# Designing a minibinder for a bacterial ParB/Sulfiredoxin domain-containing protein

The binder covers a mixed surface on its target, a bacterial ParB/Sulfiredoxin domain-containing protein. One helix presents a tyrosine and two leucines, while neighbouring strands, loops and helices add polar and aromatic groups.

Target sequence: MAKPSTADIIWLTDVEEHDYAAAASYLALLWREDRVAEVVEHLQAAPLVQFRAKDIFRASQLSLLGISNSHVEKDRSKIRKGEGLSPLLLVRDEANGKVVIADGYHRLCALYGVDEDAWVHCKIV

Starting binder: YSPEERRMLLRLADALAEGKPGLEAFREEIHAAPPEVVRAVQQVLQEHDADKEAVRRYLERLRAQ

Predicted structure:
């Protein structure tokens, strides 16, 4: 199967509902429950926007994973198959000068491998 | 991992085993941690899709090293 290109990336028109629960579960390991609830509520109401994959990744300060990670490989396969990707959920952590990827880290890694300059559909609060 | 990073990661493993009270204490510890320690924890959580069982299993292997 040929490698996917930027032209093959399909985005869902809105965030899948279960992704808000996934974001809440991740954030709850790091933040107080009342802050998590407020952030997720704001994410649900936030508009869809777009940022370049490379900008999100650099702002996240996280390491890039390749397809050797099974979750990244699965997301890469979704892209190859033309399955729609749920927009990422991002949170500004202004105190630390970074962006927290509340949901979509593996999707970002998979997408980055296709095209680091691709526009990523996301919500950010 | 640095010694501080290892210590906090193993604290996360213990917190996951303890459940809600362990996680509440862990949040206070991570809030006060240096940025590189926070980043190490976030990286492990992200690599395992924040799957508590996968994270704990990884961290128990780390403890055995």
């Amino acid at each position: 199967m040929a490698k996917p290109s930027t032209a093959d990336i399909i985005w869902l028109t809105d965030v899948e509902e279960h992704d808000y629960a996934a974001a809440a579960s991740y954030l709850a390991l790091l933040w107080r429950e009342d802050r998590v609830a407020e952030v997720v509520e704001h994410l649900q109401a936030a508009p869809l926007v777009q940022f370049r994959a490379k900008d999100i990744f650099r702002a996240s300060q996280l390491s890039l994973l390749g397809i050797s990670n099974s979750h990244v490989e699965k997301d890469r396969s979704k892209i190859r198959k033309g399955e729609g990707l749920s927009p990422l959920l991002l949170v500004r952590d202004e105190a630390n000068g970074k962006v927290v990827i509340a949901d979509g880290y593996h999707r970002l890694c998979a997408l980055y491998g296709v095209d680091e300059d691709a526009w990523v559909h996301c919500k950010i609060v | 991992y640095s010694p501080e990073e290892r210590r906090m990661l193993l604290r996360l493993a213990d917190a996951l085993a303890e459940g809600k009270p362990g996680l509440e204490a862990f949040r206070e510890e991570i809030h006060a941690a240096p940025p590189e320690v926070v980043r190490a924890v976030q990286q492990v959580l992200q690599e395992h899709d924040a799957d508590k069982e996968a994270v704990r299993r990884y961290l128990e292997r780390l403890r055995a090293q």

All structures and binding effects here are calculated, and only experiments could confirm them. Each design is compared with the parent sequence, the best so far. Residues belong to the binder unless marked as the target's.

## Q to D at position 42, Q to W at 43, H to S at 48

What follows from these three edits in helix 3?

Result: Predicted binding is greatly reduced, with no reliable placement on the target. In the parent sequence, Q42 hydrogen-bonds to target K98, and Q43 to target S63 and Y105, while H48 has no steady contact. Losing those bonds may contribute.

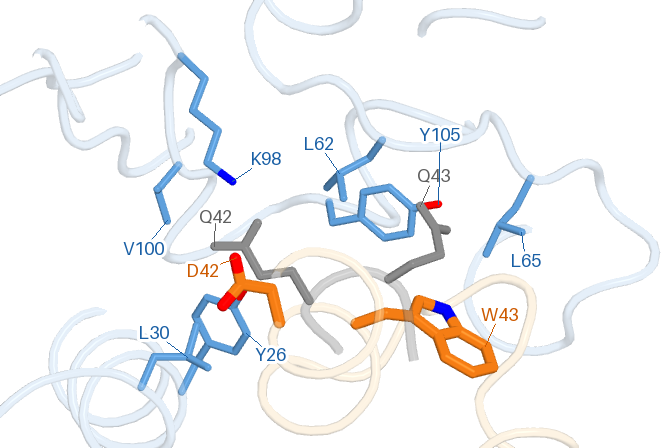
Q to D at 42 and Q to W at 43, overlaid on the parent pose near target K98 and Y105, with old side chains gray, new ones orange and target residues blue. In every panel, a dashed line is a polar contact in that particular model; the text follows the consensus of the predictions, so the two can differ.

## F to N at position 26

How does a small amide fare in place of this ring?

Result: Predicted binding is sharply reduced, and no clear bound arrangement emerges. F26 only grazes target L29, so contacts explain little. The ring may instead support the binder's own fold.

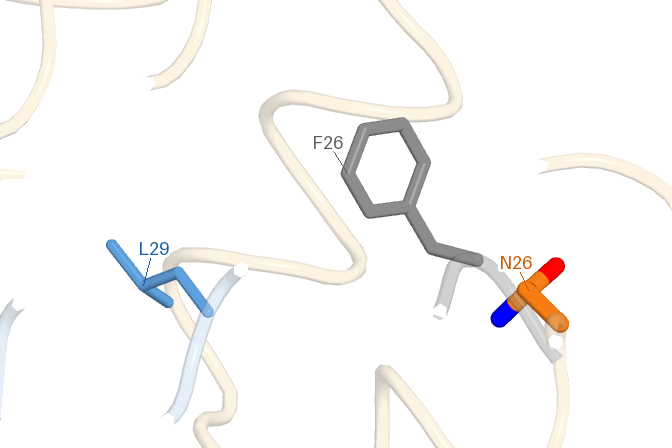
F to N at 26, overlaid on the parent pose beside target L29.

## K to E at position 20, Q to S at 46, D to T at 49

What do a charge reversal and two hydroxyl side chains do?

Result: Predicted binding is improved, and all three edits enter the parent sequence. S46 keeps Q46's contact with target Y105 but gives up target Y26, L62, I101 and H106. T49, like D49, rests against target H71 and H106. Position 20 loses a faint contact with target E33, and E47 gains one with target Y105. A smaller residue at 46 or a neutral one at 49 may seat the helix better, but their effects cannot be separated.

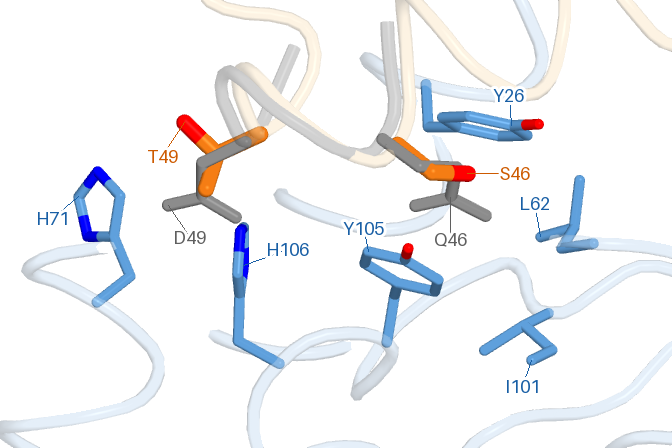
Q to S at 46 and D to T at 49, with target Y26, H71, Y105 and H106.

## E to D at position 24, L to K at 45, A to P at 50

How does the interface respond to this trio?

Result: Predicted binding is greatly reduced, leaving the binder's position uncertain. E24 has no lasting contact, but L45 covers target Y26, L29 and L30, and A50 also meets that tyrosine. Burying lysine's charge there is probably costly, and proline may strain the loop.

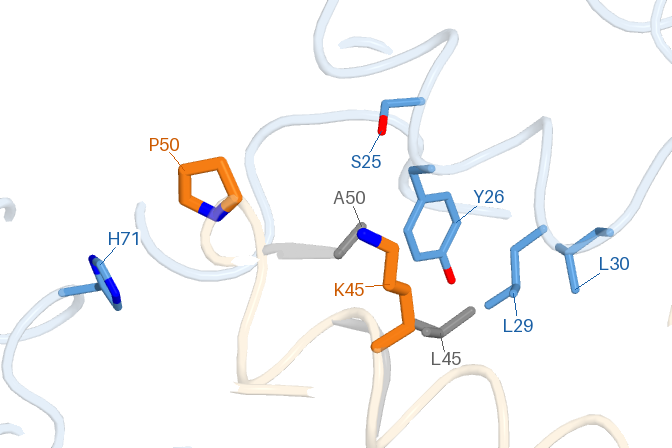
L to K at 45 and A to P at 50, near target Y26, L29 and L30.

## L to Q at position 45

What happens with a polar but uncharged side chain here?

Result: Predicted binding is strongly reduced. Q45 still touches target Y26 and L29 but loses target L30. New hydrogen bonds, including one from Q45 to the backbone of target Y26, apparently cannot replace leucine's hydrophobic packing.

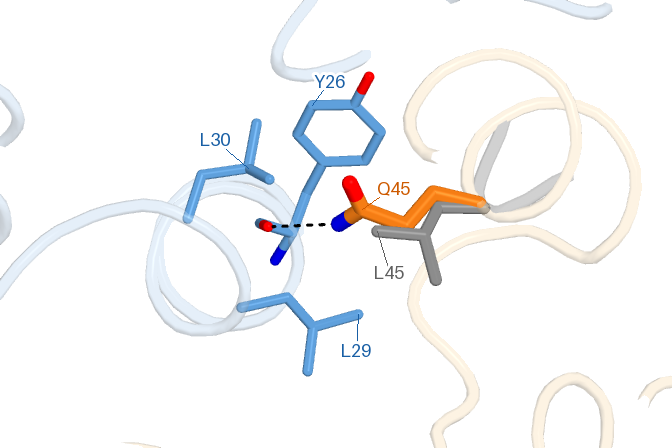
L to Q at 45, facing target Y26, L29 and L30.

## R to T at position 27

What is the effect of shortening this helix 2 side chain?

Result: The edit greatly reduces predicted binding. R27 hydrogen-bonds to the backbone of target A28 and W31 and lies against target L30 and W31. T27 touches target W31 and R32 but makes neither bond, probably for lack of reach.

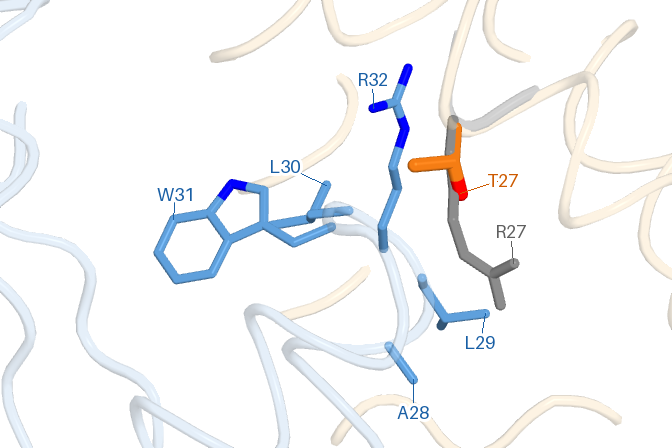
R to T at 27, beside target A28, W31 and R32.

## L to F at position 16, R to K at 27, E to S at 47

How do edits across three helices combine?

Result: Predicted binding is much reduced. K27 keeps both backbone bonds but trades target L30 for target L29, which F16 also contacts. S47 loses glutamate's packing against target L65 and Y105. The lost packing may outweigh the gains.

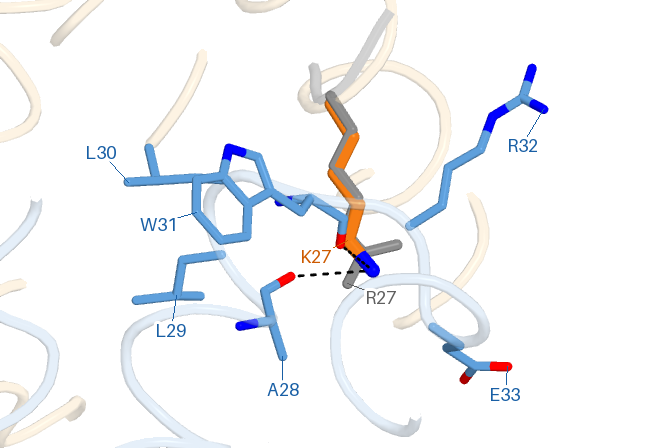
R to K at 27, with target A28, L29, L30 and W31.

## V to F at position 41, Q to M at 42, K to H at 52

What does a more hydrophobic face bring?

Result: Predicted binding is reduced. F41 reaches target L29 and L30, M42 adds target Y26 and V100, and H52 hydrogen-bonds to target S25. However, Q42's bond to target K98 disappears, and L45, R39 and E47 lose target L30, Q61 and Y105, respectively. The new contacts may displace more useful ones.

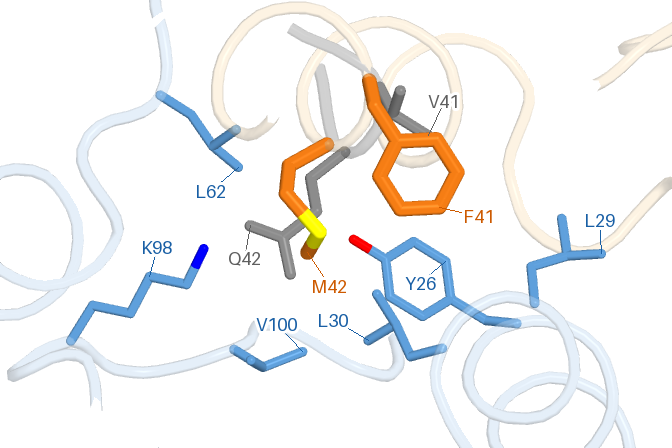
Q to M at 42 and V to F at 41, near target L29, L30, K98 and V100.

## L to F at position 45, S to A at 46, T to D at 49

What comes of reshaping the end of helix 3 and its loop?

Result: Predicted binding is sharply reduced, with no dependable model of the complex. Phenylalanine may crowd the leucine's site on target Y26, L29 and L30. The design also removes a hydroxyl near target Y105 and restores a charge near target H71, so the cause is unresolved.

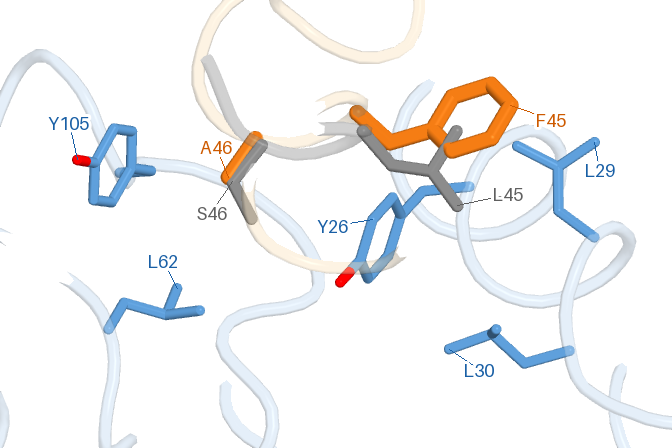
L to F at 45 and S to A at 46, with target Y26, L30 and Y105.

## L to Q at position 16, L to H at 23, L to P at 45

What happens when three leucines are replaced?

Result: Predicted binding is greatly reduced, and the binder finds no convincing position. All three leucines meet target L29 in the parent sequence, L16 only faintly. Polar replacements probably weaken this hydrophobic cluster, and proline may distort helix 3.

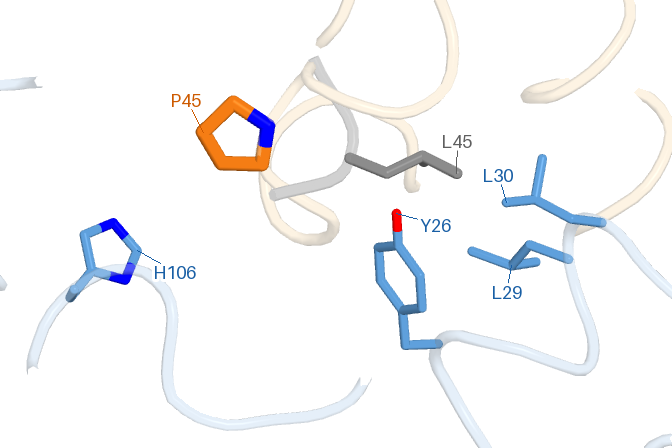
L to P at 45, overlaid on the parent pose by target Y26, L29 and L30.

## Q to W at position 42, Q to K at 43, S to Y at 46

How does the target take two added aromatic residues and a charge?

Result: Predicted binding is strongly reduced, without a trustworthy docking arrangement. Both glutamines that bond to target K98, S63 and Y105 are gone, and tyrosine may be too bulky for serine's place beside target Y105.

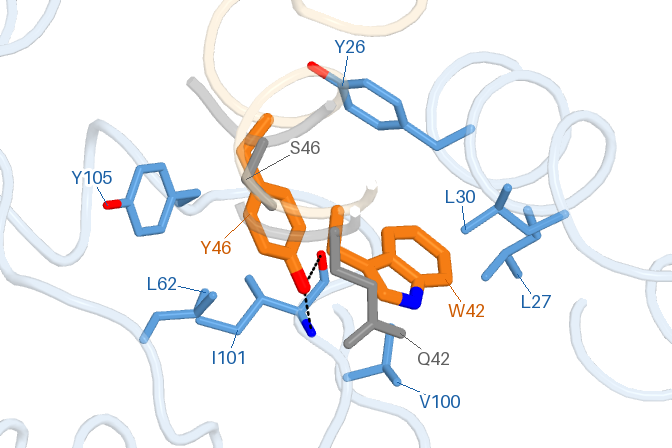
S to Y at 46 and Q to W at 42, among target Y26, L30, V100 and Y105.

## E to K at position 24, R to E at 27, S to N at 46

What do two charge reversals and an amide produce?

Result: Together they greatly reduce predicted binding. Position 24 still makes no steady contact. E27 bonds to the backbone of target R32 instead of target A28 and W31, plausibly because glutamate cannot donate hydrogen bonds as arginine does. N46 gains target Y26 and L62, while E47 loses target Y105.

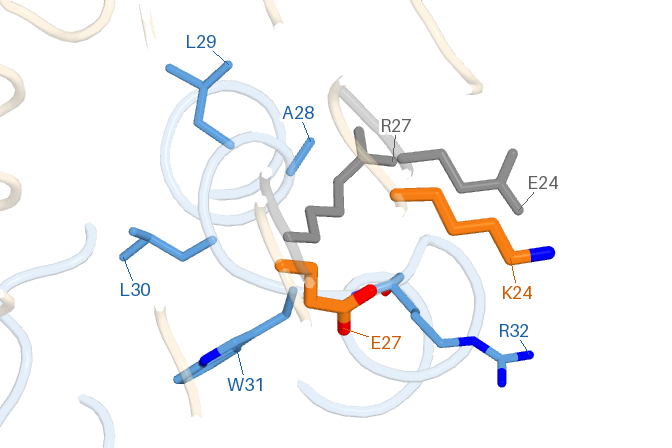
R to E at 27 and E to K at 24, with target A28, W31 and R32.

## R to K at position 27

On its own, how does lysine compare with arginine?

Result: Predicted binding is reduced. K27 keeps the backbone bonds to target A28 and W31 and the packing against target L30 and W31, so the contacts show no cause. Arginine's broad, flat tip may bridge the backbone with better geometry.

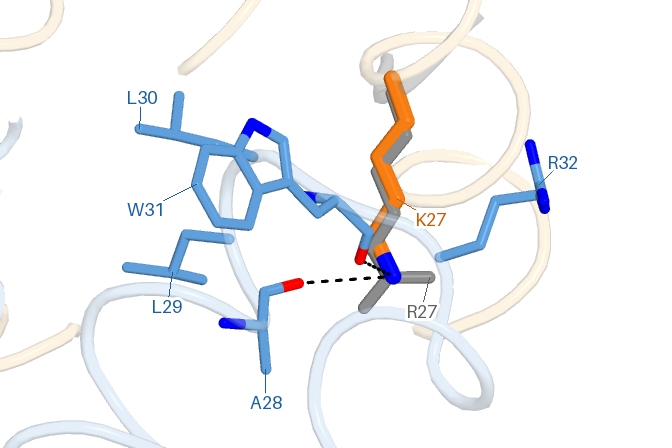
R to K at 27, next to target A28, L30 and W31.

## R to Y at position 39, Q to I at 43, T to N at 49

How does exchanging these polar residues turn out?

Result: Predicted binding is much reduced, and the bound orientation is unclear. Isoleucine cannot reproduce Q43's side-chain hydrogen bonds to target S63 and Y105. Disturbing R39 at target Q61, or T49 at target H71 and H106, could also matter.

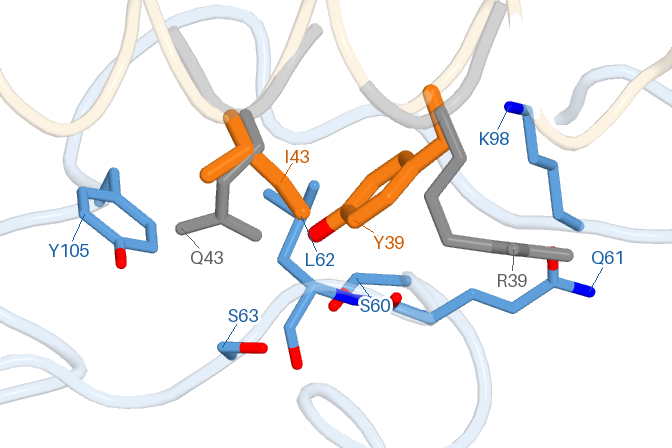
R to Y at 39 and Q to I at 43, overlaid on the parent pose near target Q61, S63 and Y105.

## L to I at position 45

What difference does moving a side-chain branch make?

Result: Predicted binding is improved, and I45 joins the parent sequence. It covers the same target residues as leucine: Y26, L29 and L30. Meanwhile, I30 gains contact with target L30, and S46 hydrogen-bonds to target Y26. That bond also appears in poorer designs, so a closer hydrophobic fit may be the better explanation.

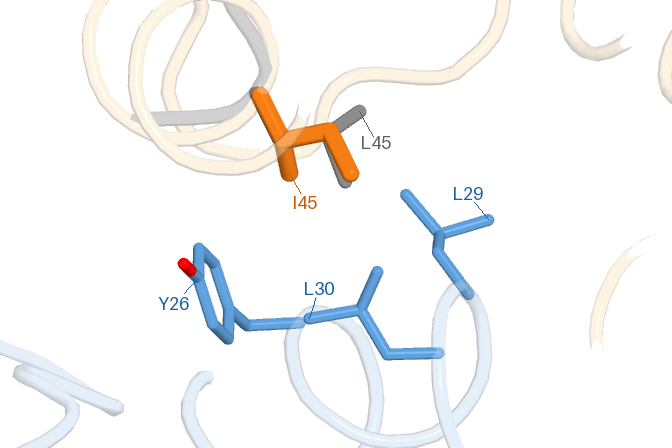
L to I at 45, facing target Y26, L29 and L30.

## R to P at position 27, P to R at 35, Q to V at 42

What follows when arginine and proline trade places and valine is added?

Result: Predicted binding is sharply reduced, with no credible placement. Proline cannot supply R27's hydrogen bonds and may bend helix 2, while valine cannot make Q42's bond to target K98. P35 only brushes target N96 and K98, leaving its role unclear.

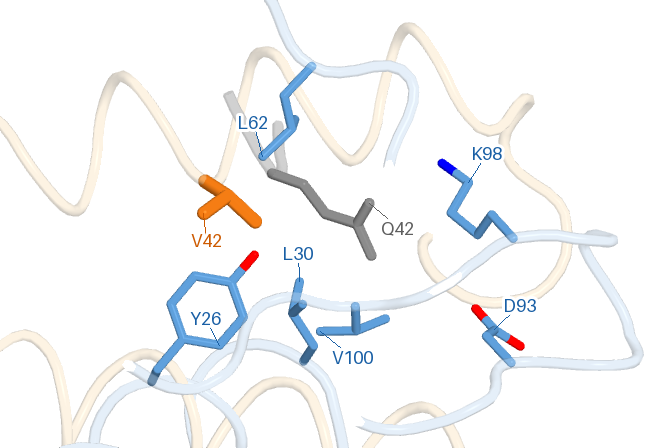
Q to V at 42, overlaid on the parent pose near target L30 and K98.

## L to I at position 16, R to Q at 27, T to V at 49

How do two branched hydrophobic residues and a glutamine fare?

Result: Predicted binding is greatly reduced. I16 settles against target L29, and Q27 keeps arginine's contacts without its charge. V49 retains target H71 but loses target H106, and I30 loses target L30. The missing charge, hydroxyl or packing could each contribute.

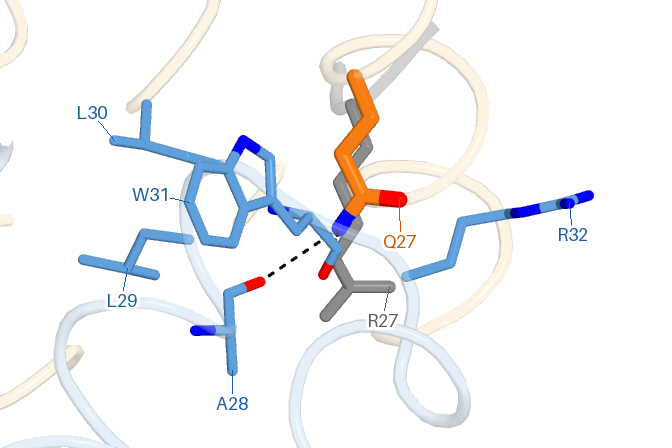
R to Q at 27, beside target A28, L30 and W31.

## The final sequence and what this target wants

The best design carries K to E at position 20, L to I at 45, Q to S at 46 and D to T at 49. Its predicted binding is greatly improved over the start, and its interface is modelled with confidence.

Final binder: YSPEERRMLLRLADALAEGEPGLEAFREEIHAAPPEVVRAVQQVISEHTADKEAVRRYLERLRAQ

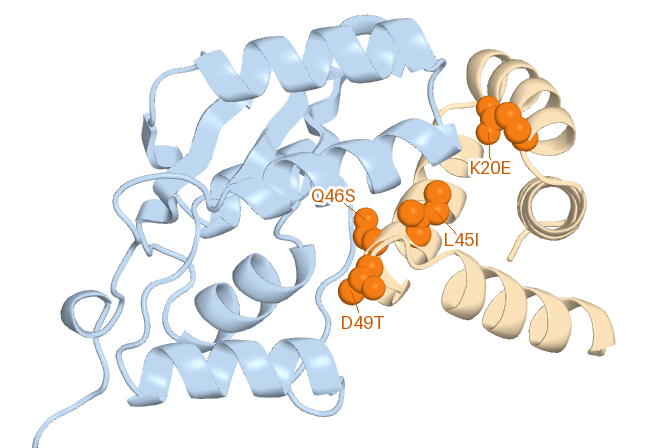
The whole final complex, with the target pale blue, the binder pale orange and side chains that differ from the start as orange spheres.

The predictions favor aliphatic side chains over target Y26, L29 and L30, with isoleucine at 45 supported by L23 and I30. They prefer arginine at 27, even over lysine, to bond with the backbone of target A28 and W31. They also favor keeping F26, despite its slight contact.

Evidence from combined edits is less direct. It supports glutamines at 42 and 43 for hydrogen bonds to target K98, S63 and Y105, a small serine at 46, glutamate at 47 against target L65 and Y105, and threonine at 49 beside target H71 and H106.

The predictions argue against polar residues at 45, a short side chain at 27 and, more tentatively, bulky rings or prolines along the contacting helices. Added contacts do not reliably improve predicted binding when they displace existing ones.